# Fitting a minibinder to bHLH162

How do you cover a greasy surface that is bordered by charges? The Arabidopsis thaliana transcription factor bHLH162 poses this problem: its helices offer leucine, isoleucine and valine for packing, right beside side chains that need water or a polar partner.

The target sequence: MEPSHSNTGQSRSVDRKTVEKNRRMQMKSLYSELISLLPHHSSTEPLTLPDQLDEAANYIKKLQVNVEKKRERKRNLVATTTLEKLNSVGSSSVSSSVDVSVPRKLPKIEIQETGSIFHIFLVTSLEHKFMFCEIIRVLTEELGAEITHAGYSIVDDAVFHTLHCKVEEHDYGARSQIPERLEKIVNSVH

Our 85-residue starting binder: NEEEDAGLPPEFRERRRKRRLKEEEFYIVALLIMGAISTRVAIEEIYAKGEPSEEDKEYIKLFNEYLDVLAKIKGVSIRMINVLN

Structure prediction before any mutation:
């Protein structure tokens, strides 16, 4: 009867309150899992939900700072040579020794449907901060797709993303929209 | 406790709160993706220079640990987004 007593005269309101309570409990559990992944979770001060998200963002930024410090140390040693190579890439002044990125018209996307699974290949520059996230948002939030695999490979300044997602076989609307919506996202920045 | 929402009807306040939480989670996912990319580039730059030194091997180990943690946080963040849908 718990959720089902929503069949009373205010059943929609009661059902919504019960659904919201369950959703908040799920979020609370997920936040506990999130904080357990952070090195500062041993603090004795309890964190509010917004503070936990801030802590996660700060930790991620700290990791990136540490990585960039190591890159800057190595780059400082080699910086002049590498910058000169990158500056000449567009002109092709160096013939065979060039570790040239090919990001002339980035981003680029290719989508292949095999059975119920979509294989999505995305090539971006490092500066397309939100492209991959926007694709994930559209697939999951708007099209109801499930991301079953996400991977990447980096060559010079280009990032090659591989995504696998699936939708319910009976959801022909979502299946037909995946290529169209994703190509529109990618092409909107050209 | 959002002051700009105080004057709105309850259902509008909750919808705006959920939208803001989703925006924060999408921001975190973007940070995770860019952090993983930056970390992977750092590892590949080390190998591109030839055989890693002993100091470089320590950084590669640390960076792989970073990639592990980022992947786990990404999994949790995507599940949070799904709950908010």
């Amino acid at each position: 009867m718990e959720p089902s007593h929503s069949n009373t005269g205010q059943s929609r309101s009661v059902d919504r309150k019960t659904v919201e309570k369950n959703r908040r409990m799920q979020m609370k559990s997920l936040y506990s899992e999130l904080i357990s992944l952070l090195p500062h979770h041993s603090s004795t001060e309890p964190l509010t939900l917004p503070d936990q998200l801030d802590e996660a963002a700060n930790y991620i930024k700290k990791l990136q700072v540490n990585v960039e410090k190591k890159r800057e140390r190595k780059r400082n040693l080699v910086a002049t040579t590498t910058l000169e190579k990158l500056n000449s890439v567009g002109s092709s002044s160096v013939s065979s020794s060039v570790d040239v990125s090919v990001p002339r018209k980035l981003p680029k996307i290719e989508i292949q449907e095999t059975g119920s699974i979509f294989h999505i290949f995305l090539v971006t520059s490092l500066e397309h901060k939100f492209m991959f996230c926007e694709i994930i948002r559209v697939l999951t939030e708007e099209l109801g797709a499930e991301i079953t695999h996400a991977g990447y490979s980096i060559v010079d300044d280009a990032v090659f993303h591989t995504l696998h997602c699936k939708v319910e076989e009976h959801d022909y609307g979502a299946r037909s929209q995946i290529p169209e919506r994703l190509e529109k996202i990618v092409n909107s920045v050209h | 406790n959002e002051e700009e929402d105080a004057g709105l009807p309850p259902e509008f306040r909750e919808r705006r709160r959920k939208r803001r939480l989703k925006e924060e989670e999408f921001y975190i996912v973007a940070l995770l993706i860019m952090g993983a990319i930056s970390t992977r580039v750092a590892i590949e730059e080390i190998y591109a220079k030839g055989e890693p030194s002993e100091e470089d091997k320590e950084y590669i180990k640390l960076f792989n640990e970073y990639l592990d943690v980022l992947a786990k946080i990404k999994g949790v963040s995507i599940r949070m987004i799904n709950v908010l849908n």

The binder's second helix lies against target Leu53, Ile60 and Cys133, while its third reaches from target Lys70 to Met27. Every structure and binding outcome here comes from computation, not measurement. We rank a series of binder mutants, each built from and compared with the best design so far, the reference.

## Mutant 1

Would serine 38 to leucine, with asparagine 85 to arginine, bind better or worse? Far worse, by prediction. In the second helix, binder Ser38 grazes target Val67, Glu68 and Arg71, while terminal Asn85 brushes target Thr140 and Glu141. The mutant cannot be placed reliably, so contacts offer no explanation.

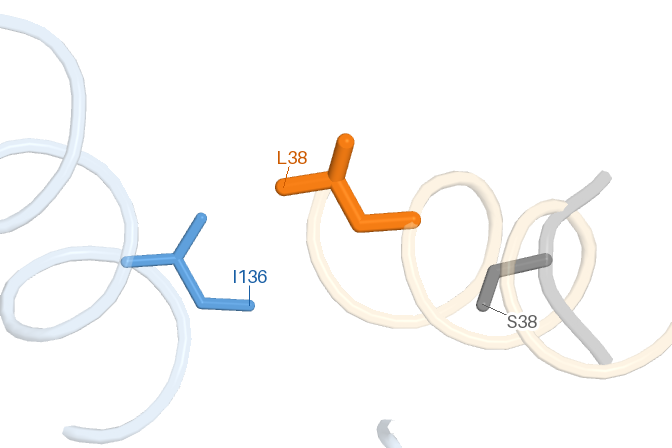
Serine 38 to leucine near target Ile136, with the old side chain gray, the new one orange and the target blue. Dashes in these pictures mark polar contacts in a single prediction; the description keeps to bonds found in a majority of the models.

## Mutant 2

What happens to predicted affinity with isoleucine 46 to glutamine and asparagine 85 to glutamine? It falls sharply. Binder Ile46 has no stable target partner, so it may support the binder's own fold. But the mutant's placement is uncertain, and both mutants so far also replace Asn85.

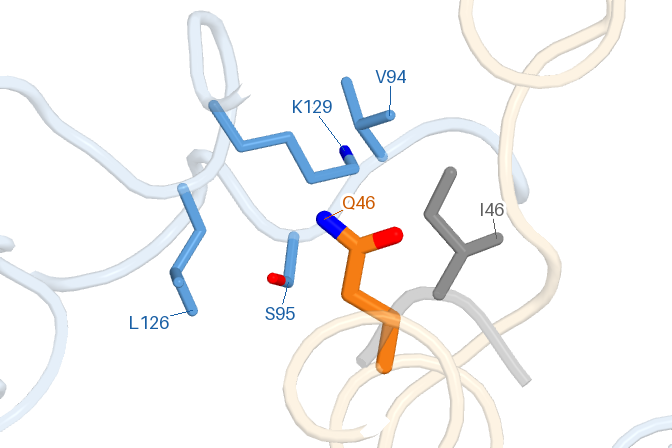
Isoleucine 46 to glutamine, with target Val94, Ser95, Leu126 and Lys129.

## Mutant 3

Do valine 29 to phenylalanine, glutamate 44 to isoleucine and tyrosine 59 to tryptophan make an improvement? No, they are a predicted step backward. Binder position 29 moves from target Cys133 to Phe130, position 44 stays peripheral, and the third helix's new tryptophan keeps target Lys70. The binder shifts, perhaps to accommodate the larger rings.

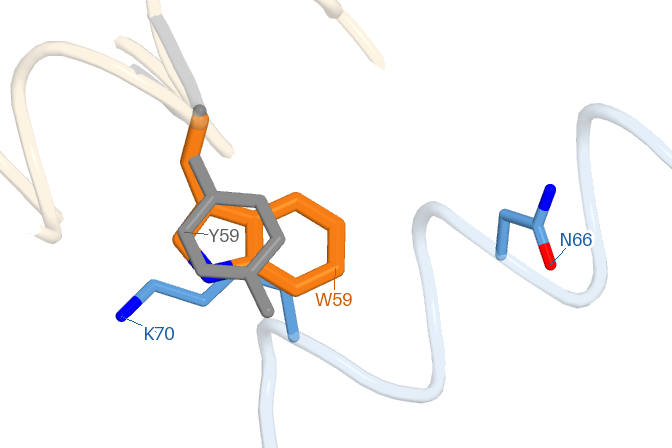
Binder tyrosine 59 to tryptophan, with target Asn66 and Lys70.

## Mutant 4

Do lysine 18 to glutamate and leucine 32 to serine give a stronger or weaker binder? Stronger, as modelled, and this becomes the reference. Binder Lys18 pairs with target Glu20 but sits near positive Arg23; Glu18 holds neither steadily. Binder Ser32 surrenders most of the packing against target Ile60. Relieved repulsion may outweigh that loss, though the substitutions are not separated.

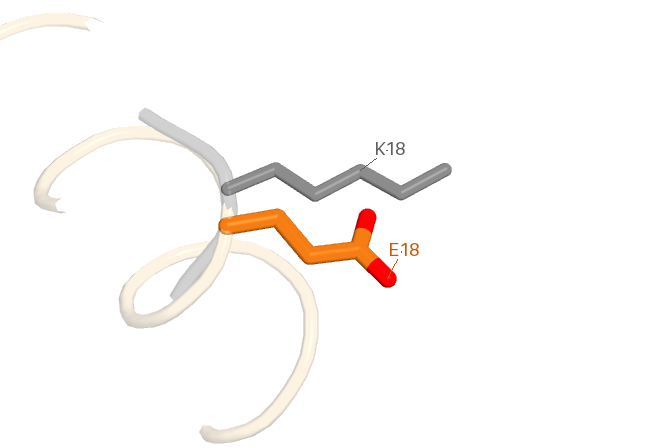
Lysine 18 to glutamate, with no target residue close enough to draw.

## Mutant 5

Do glutamate 24 to lysine, glutamate 25 to asparagine and valine 41 to glutamate help or hurt? They help predicted binding, and we carry all three forward. Binder Lys24 turns repulsion from target Asp54 into a salt bridge and adds packing against Pro50. Farther along the second helix, Glu41 pairs with target Arg71, which valine only brushes, while binder Asn25 keeps target Leu53. Better charge matching plausibly explains the gain, although the pose also moves.

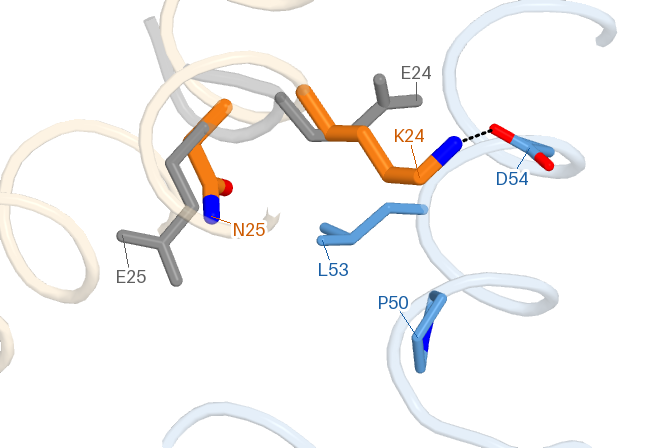
Glutamate 24 to lysine and glutamate 25 to asparagine, with target Pro50, Leu53 and Asp54.

## Mutant 6

How would you rate isoleucine 28 to leucine, alanine 42 to valine and valine 76 to methionine? Most likely neutral for predicted binding. Binder Leu28 adds target Ala56, binder Val42 adds target Val67, and third-helix Met76 keeps valine's partners. Hydrogen bonds to target Gln64 and Arg71 disappear as the binder shifts, possibly cancelling the extra packing.

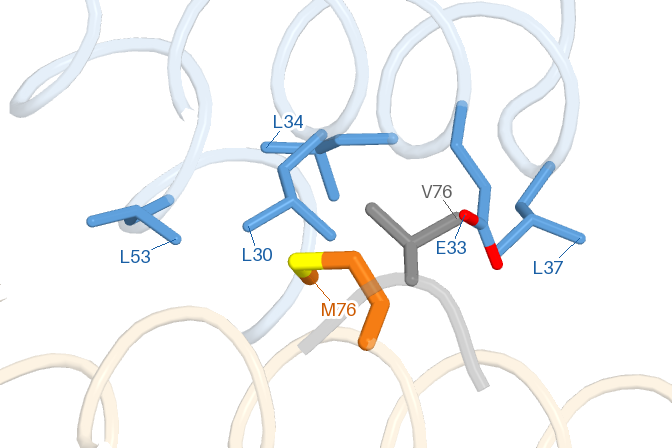
Valine 76 to methionine, with target Leu30, Glu33 and Leu34.

## Mutant 7

Would isoleucine 37 to tyrosine, with lysine 72 to leucine, bind better or worse? Neither; the prediction is about the same. Binder position 37 trades target Ile154 for Lys108. Binder Leu72 still meets target Leu37, suggesting that lysine's hydrocarbon stem is what serves there.

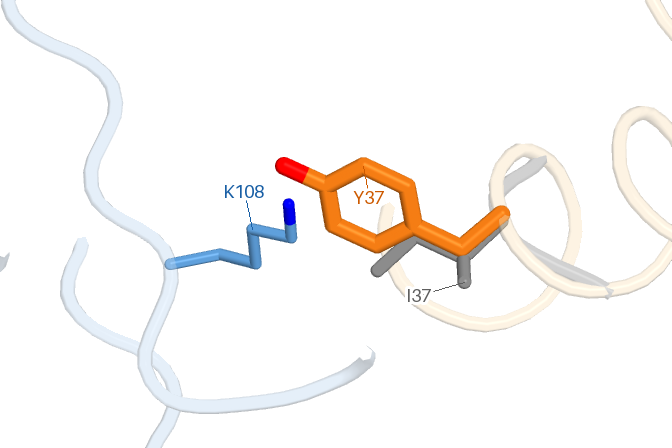
Isoleucine 37 to tyrosine, with target Lys108.

## Mutant 8

How does predicted affinity respond to isoleucine 37 to leucine, tyrosine 66 to aspartate and methionine 80 to leucine? It falls. Both new leucines find hydrophobic partners. Third-helix Tyr66, however, covers target Leu63, Asn66 and Val67 and hydrogen-bonds to that asparagine, whereas aspartate scarcely reaches the surface. Replacing a ring with a short, charged group is the likeliest cost.

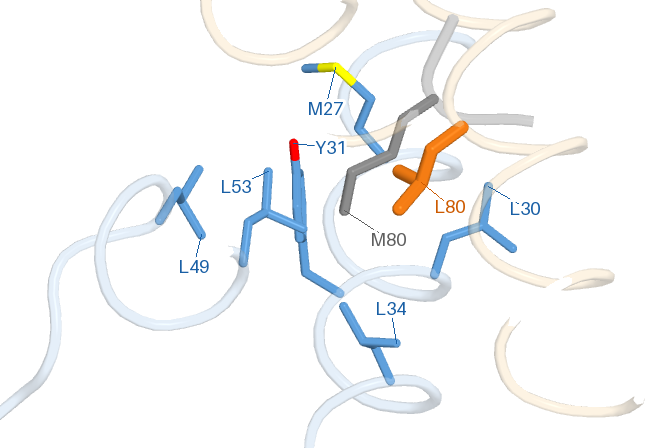
Methionine 80 to leucine, with target Met27, Leu30 and Tyr31.

## Mutant 9

Is threonine 39 to isoleucine, with valine 76 to isoleucine, an improvement? No, it is computed to be on par. Binder Ile39 keeps target Val67 but lacks the hydroxyl that bonds to Gln64. Binder Ile76 extends to target Leu37, so added packing may balance lost hydrogen bonds.

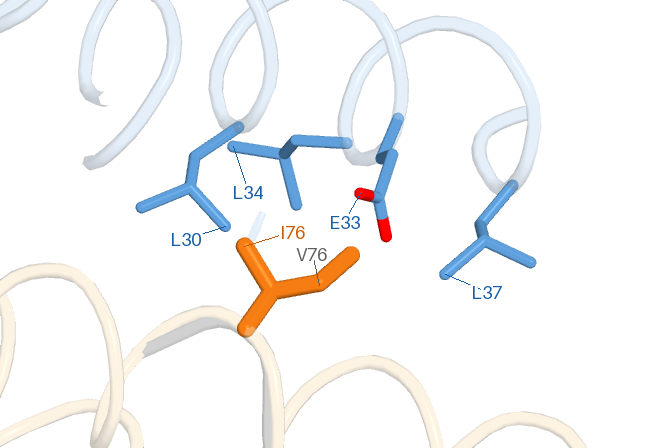
Valine 76 to isoleucine, with target Leu30, Glu33, Leu34 and Leu37.

## Mutant 10

Is the binder stronger or weaker with asparagine 25 to leucine, phenylalanine 26 to tyrosine and serine 38 to leucine? Neither, by prediction. Binder Leu25 keeps target Leu53, and binder Tyr26 hydrogen-bonds to the target's Thr148 backbone. Binder Leu38 exchanges serine's hydrogen bonds for packing against target Gln64, Lys129 and Phe130. Leucine, also present in mutant 1, is thus tolerable in this company.

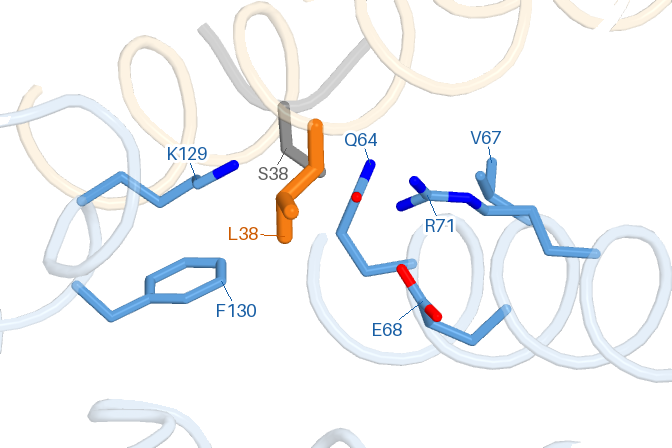
Serine 38 to leucine, with target Gln64, Lys129 and Phe130.

## Mutant 11

Do alanine 30 to phenylalanine and valine 76 to methionine help or hurt? Neither, in the model. Binder Phe30 reaches target Phe132, Cys133 and His161, where alanine has no lasting contact. Binder Met76 keeps target Leu34 but loses Leu30 and Glu33, so the changes may offset each other.

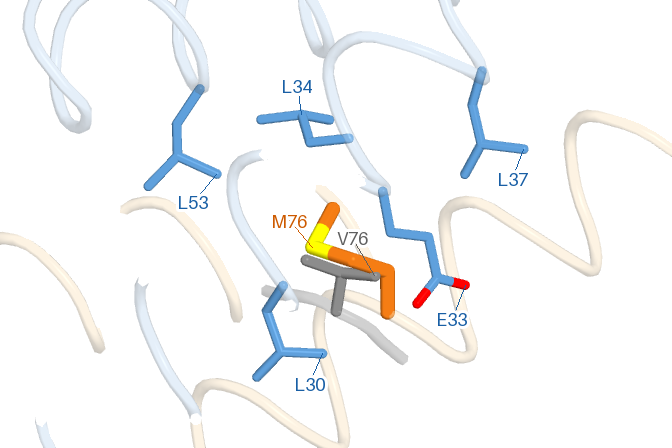
Valine 76 to methionine, with target Leu30, Glu33 and Leu34.

## Mutant 12

What is your verdict on threonine 39 to isoleucine with valine 76 to tryptophan? Probably harmful to predicted binding. Binder Trp76 adds target Leu37, Leu53 and a hydrogen bond to Leu30's backbone, but binder Ile73 loses target Leu37. Mutant 9 differs only at position 76, suggesting that tryptophan is too bulky despite its extra contacts.

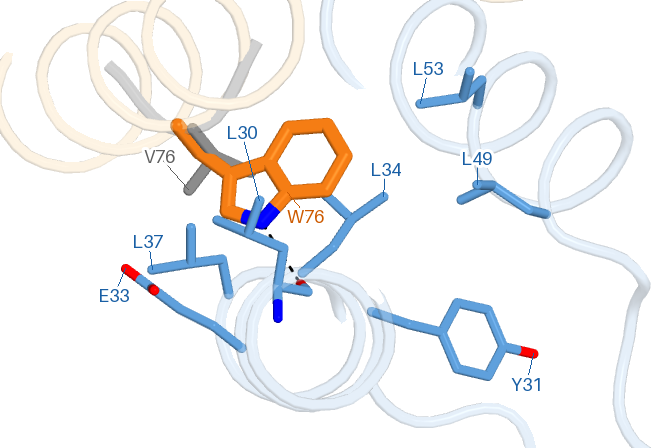
Valine 76 to tryptophan, with target Leu30, Leu34, Leu37 and Leu53.

## Mutant 13

Would asparagine 25 to phenylalanine, with arginine 40 to alanine, bind better or worse? The prediction is about the same. Binder Phe25 adds target Met27 to Leu53, while neither residue at binder position 40 engages steadily. Binder Ile28 loses target Ala57 as the pose shifts, perhaps erasing any gain.

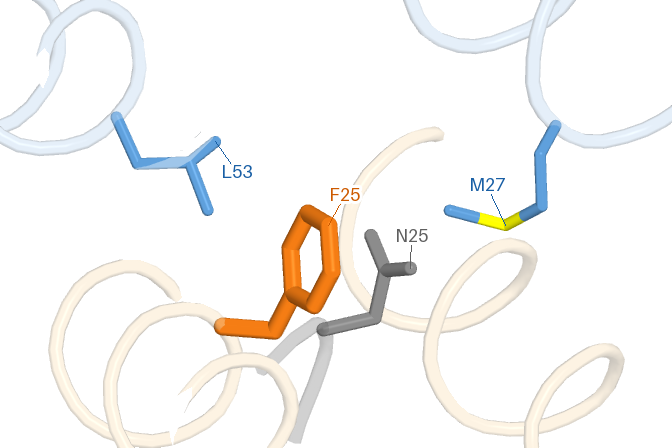
Asparagine 25 to phenylalanine, with target Met27 and Leu53.

## Mutant 14

Where does predicted affinity go with phenylalanine 26 to leucine and serine 38 to glutamate? Down. Binder Leu26 meets target Arg137, whereas the ring skims target Ile136 and His149. Binder Glu38 forms salt bridges with target Arg71 and Arg75 but gives up hydrogen bonds to Gln64 and Glu68. Those bridges may not repay the cost of stripping water from a carboxylate.

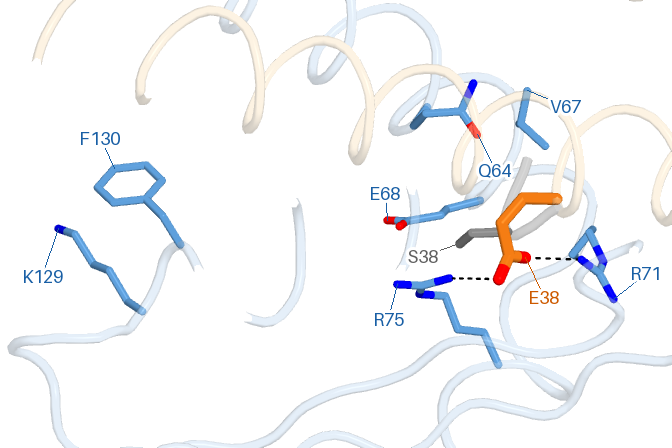
Serine 38 to glutamate, with target Gln64, Glu68, Arg71 and Arg75.

## Mutant 15

Do serine 32 to alanine, serine 38 to glycine and tyrosine 59 to aspartate improve on the reference? No, predicted binding worsens. Binder position 32 still only grazes target Ile60. Binder Gly38 loses serine's hydrogen bonds and may loosen the helix, while Asp59 swaps ring packing for salt bridges with target Lys70 and Lys74. Either loss could be responsible.

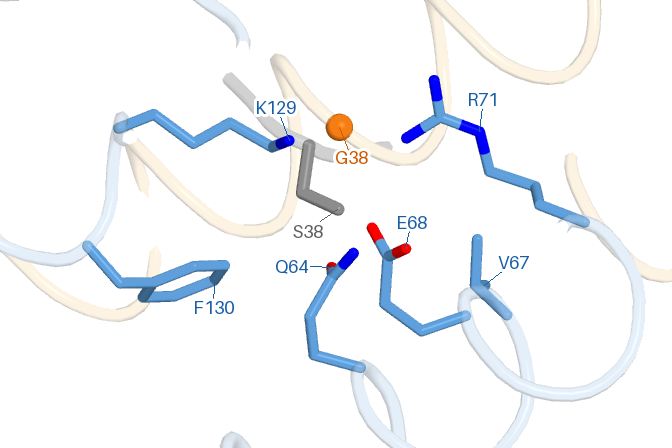
Serine 38 to glycine, with target Gln64, Glu68 and Arg71.

## Mutant 16

Do isoleucine 28 to methionine and leucine 31 to tyrosine strengthen or weaken binding? Neither; it is modelled as on par. Binder Met28 adds target Ala56, while binder Tyr31 keeps target Ile60 and Lys61 but loses Ala57. This stretch of the second helix seems to accommodate other large side chains by shifting.

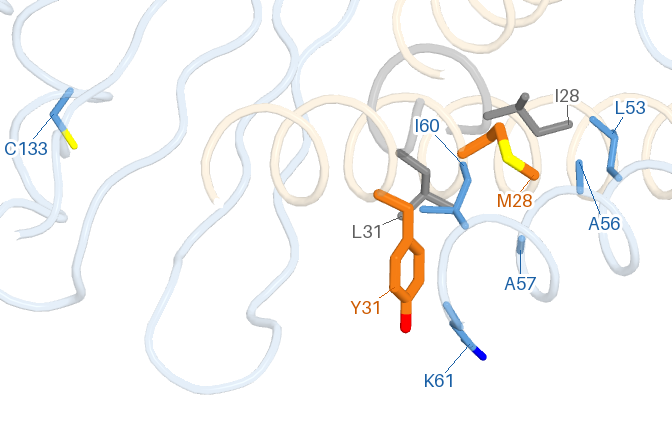
Isoleucine 28 to methionine and leucine 31 to tyrosine, with target Leu53, Ala56, Ala57, Ile60 and Lys61.

## Mutant 17

Do phenylalanine 12 to glutamate and arginine 40 to glutamate help or hurt? They hurt badly in the prediction. Neither original residue holds the target steadily, and no dependable complex emerges, so contacts cannot explain it. Added negative charge might disturb the binder's fold.

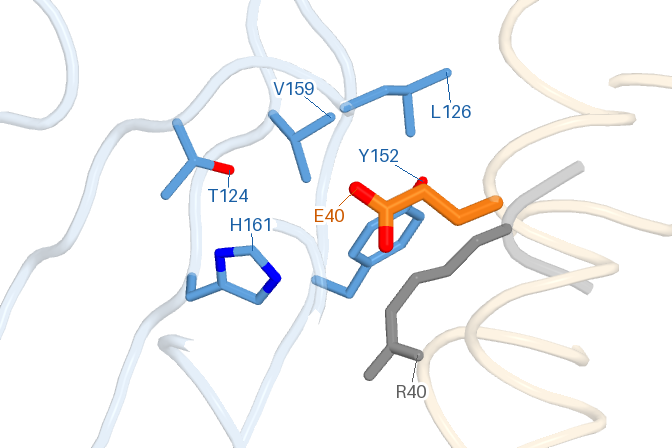
Arginine 40 to glutamate, with target Leu126, Tyr152 and Val159.

## Mutant 18

How would you rate glutamate 23 to glycine with serine 32 to alanine? Strongly beneficial by prediction, and this becomes the reference. Binder Glu23 has no regular partner, Gly23 just brushes target Ile136 and Thr140, and binder Ala32 still skims target Ile60. Their neighbours gain more: binder Lys24 pairs with target Glu141, and binder Arg19 and Phe26 settle against target Glu146 and Ala150, respectively. Removing a carboxylate may ease the approach to this acidic region, although alanine's preference for helices could contribute too.

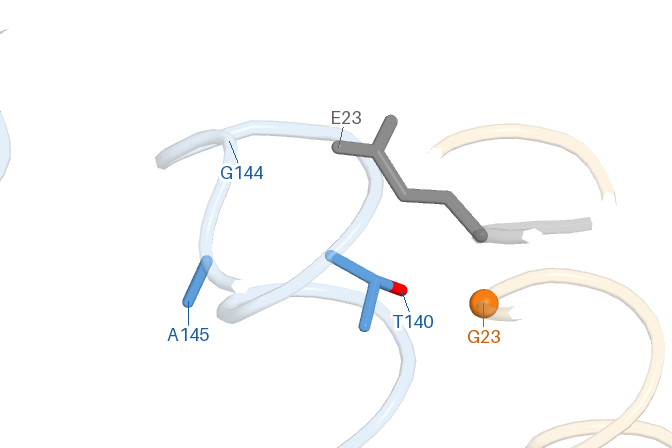
Glutamate 23 to glycine, with target Thr140, Gly144 and Ala145.

## Mutant 19

Would phenylalanine 26 to isoleucine, serine 38 to histidine and valine 76 to methionine bind better or worse? Neither; predicted binding holds steady. Binder Ile26 trades target Ala150 for Ile136, and binder Met76 trades target Leu30 for Leu37. Binder His38 hydrogen-bonds to target Glu68 and Lys129 instead of Gln64. These look like roughly even exchanges.

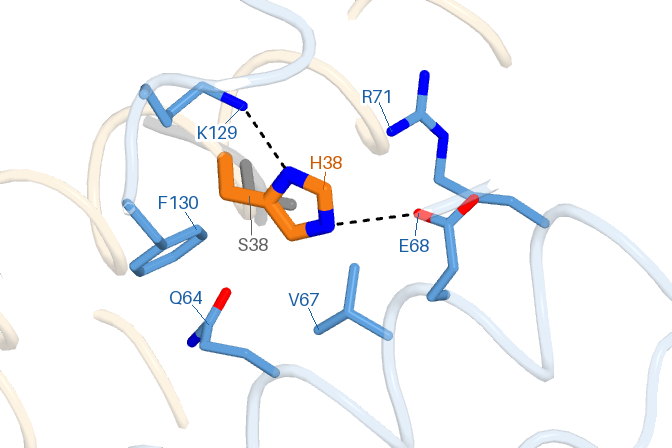
Serine 38 to histidine, with target Gln64, Glu68 and Lys129.

## What does this target want?

Mutant 18 is the best overall, predicted to bind far better than the start. It carries lysine 18 to glutamate, glutamate 23 to glycine, glutamate 24 to lysine, glutamate 25 to asparagine, leucine 32 to alanine and valine 41 to glutamate.

Its sequence: NEEEDAGLPPEFRERRRERRLKGKNFYIVALAIMGAISTREAIEEIYAKGEPSEEDKEYIKLFNEYLDVLAKIKGVSIRMINVLN

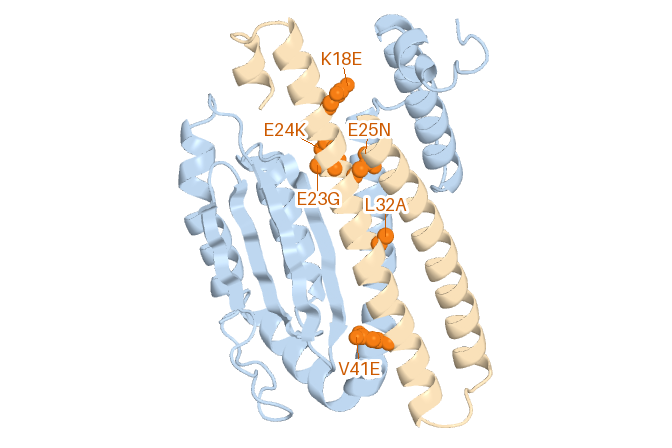
The final complex, with the target pale blue, the binder pale orange and side chains that differ from the start as orange spheres.

The predictions favor two largely hydrophobic helical faces. On the binder's second helix, Ile28 and Leu31 cover target Leu53, Ala57 and Ile60, while binder Met34 meets target Phe130 and Tyr152. On the third, binder Tyr59, Phe63 and Tyr66 lay rings along target Leu63 to Lys70, and binder Leu70, Ile73, Val76 and Met80 continue the stripe toward target Met27.

Around that core, they favor matched charges: binder Lys24 between target Asp54 and Glu141, binder Glu41 beside target Arg71 and Lys129, and binder Glu18, which now pairs with target Arg23. Small, uncharged residues suit binder positions 23 and 32. Position 38 accepts serine, histidine or, in one setting, leucine, and position 76 accepts valine, isoleucine or methionine.

Because the substitutions come in groups, the warnings are inferences. The predictions argue against aspartate in place of the binder's rings at 59 and 66, glycine or glutamate at 38, glutamates at 12 and 40 together, and probably tryptophan at 76. They also give little reason to add bulk merely to touch more of the target.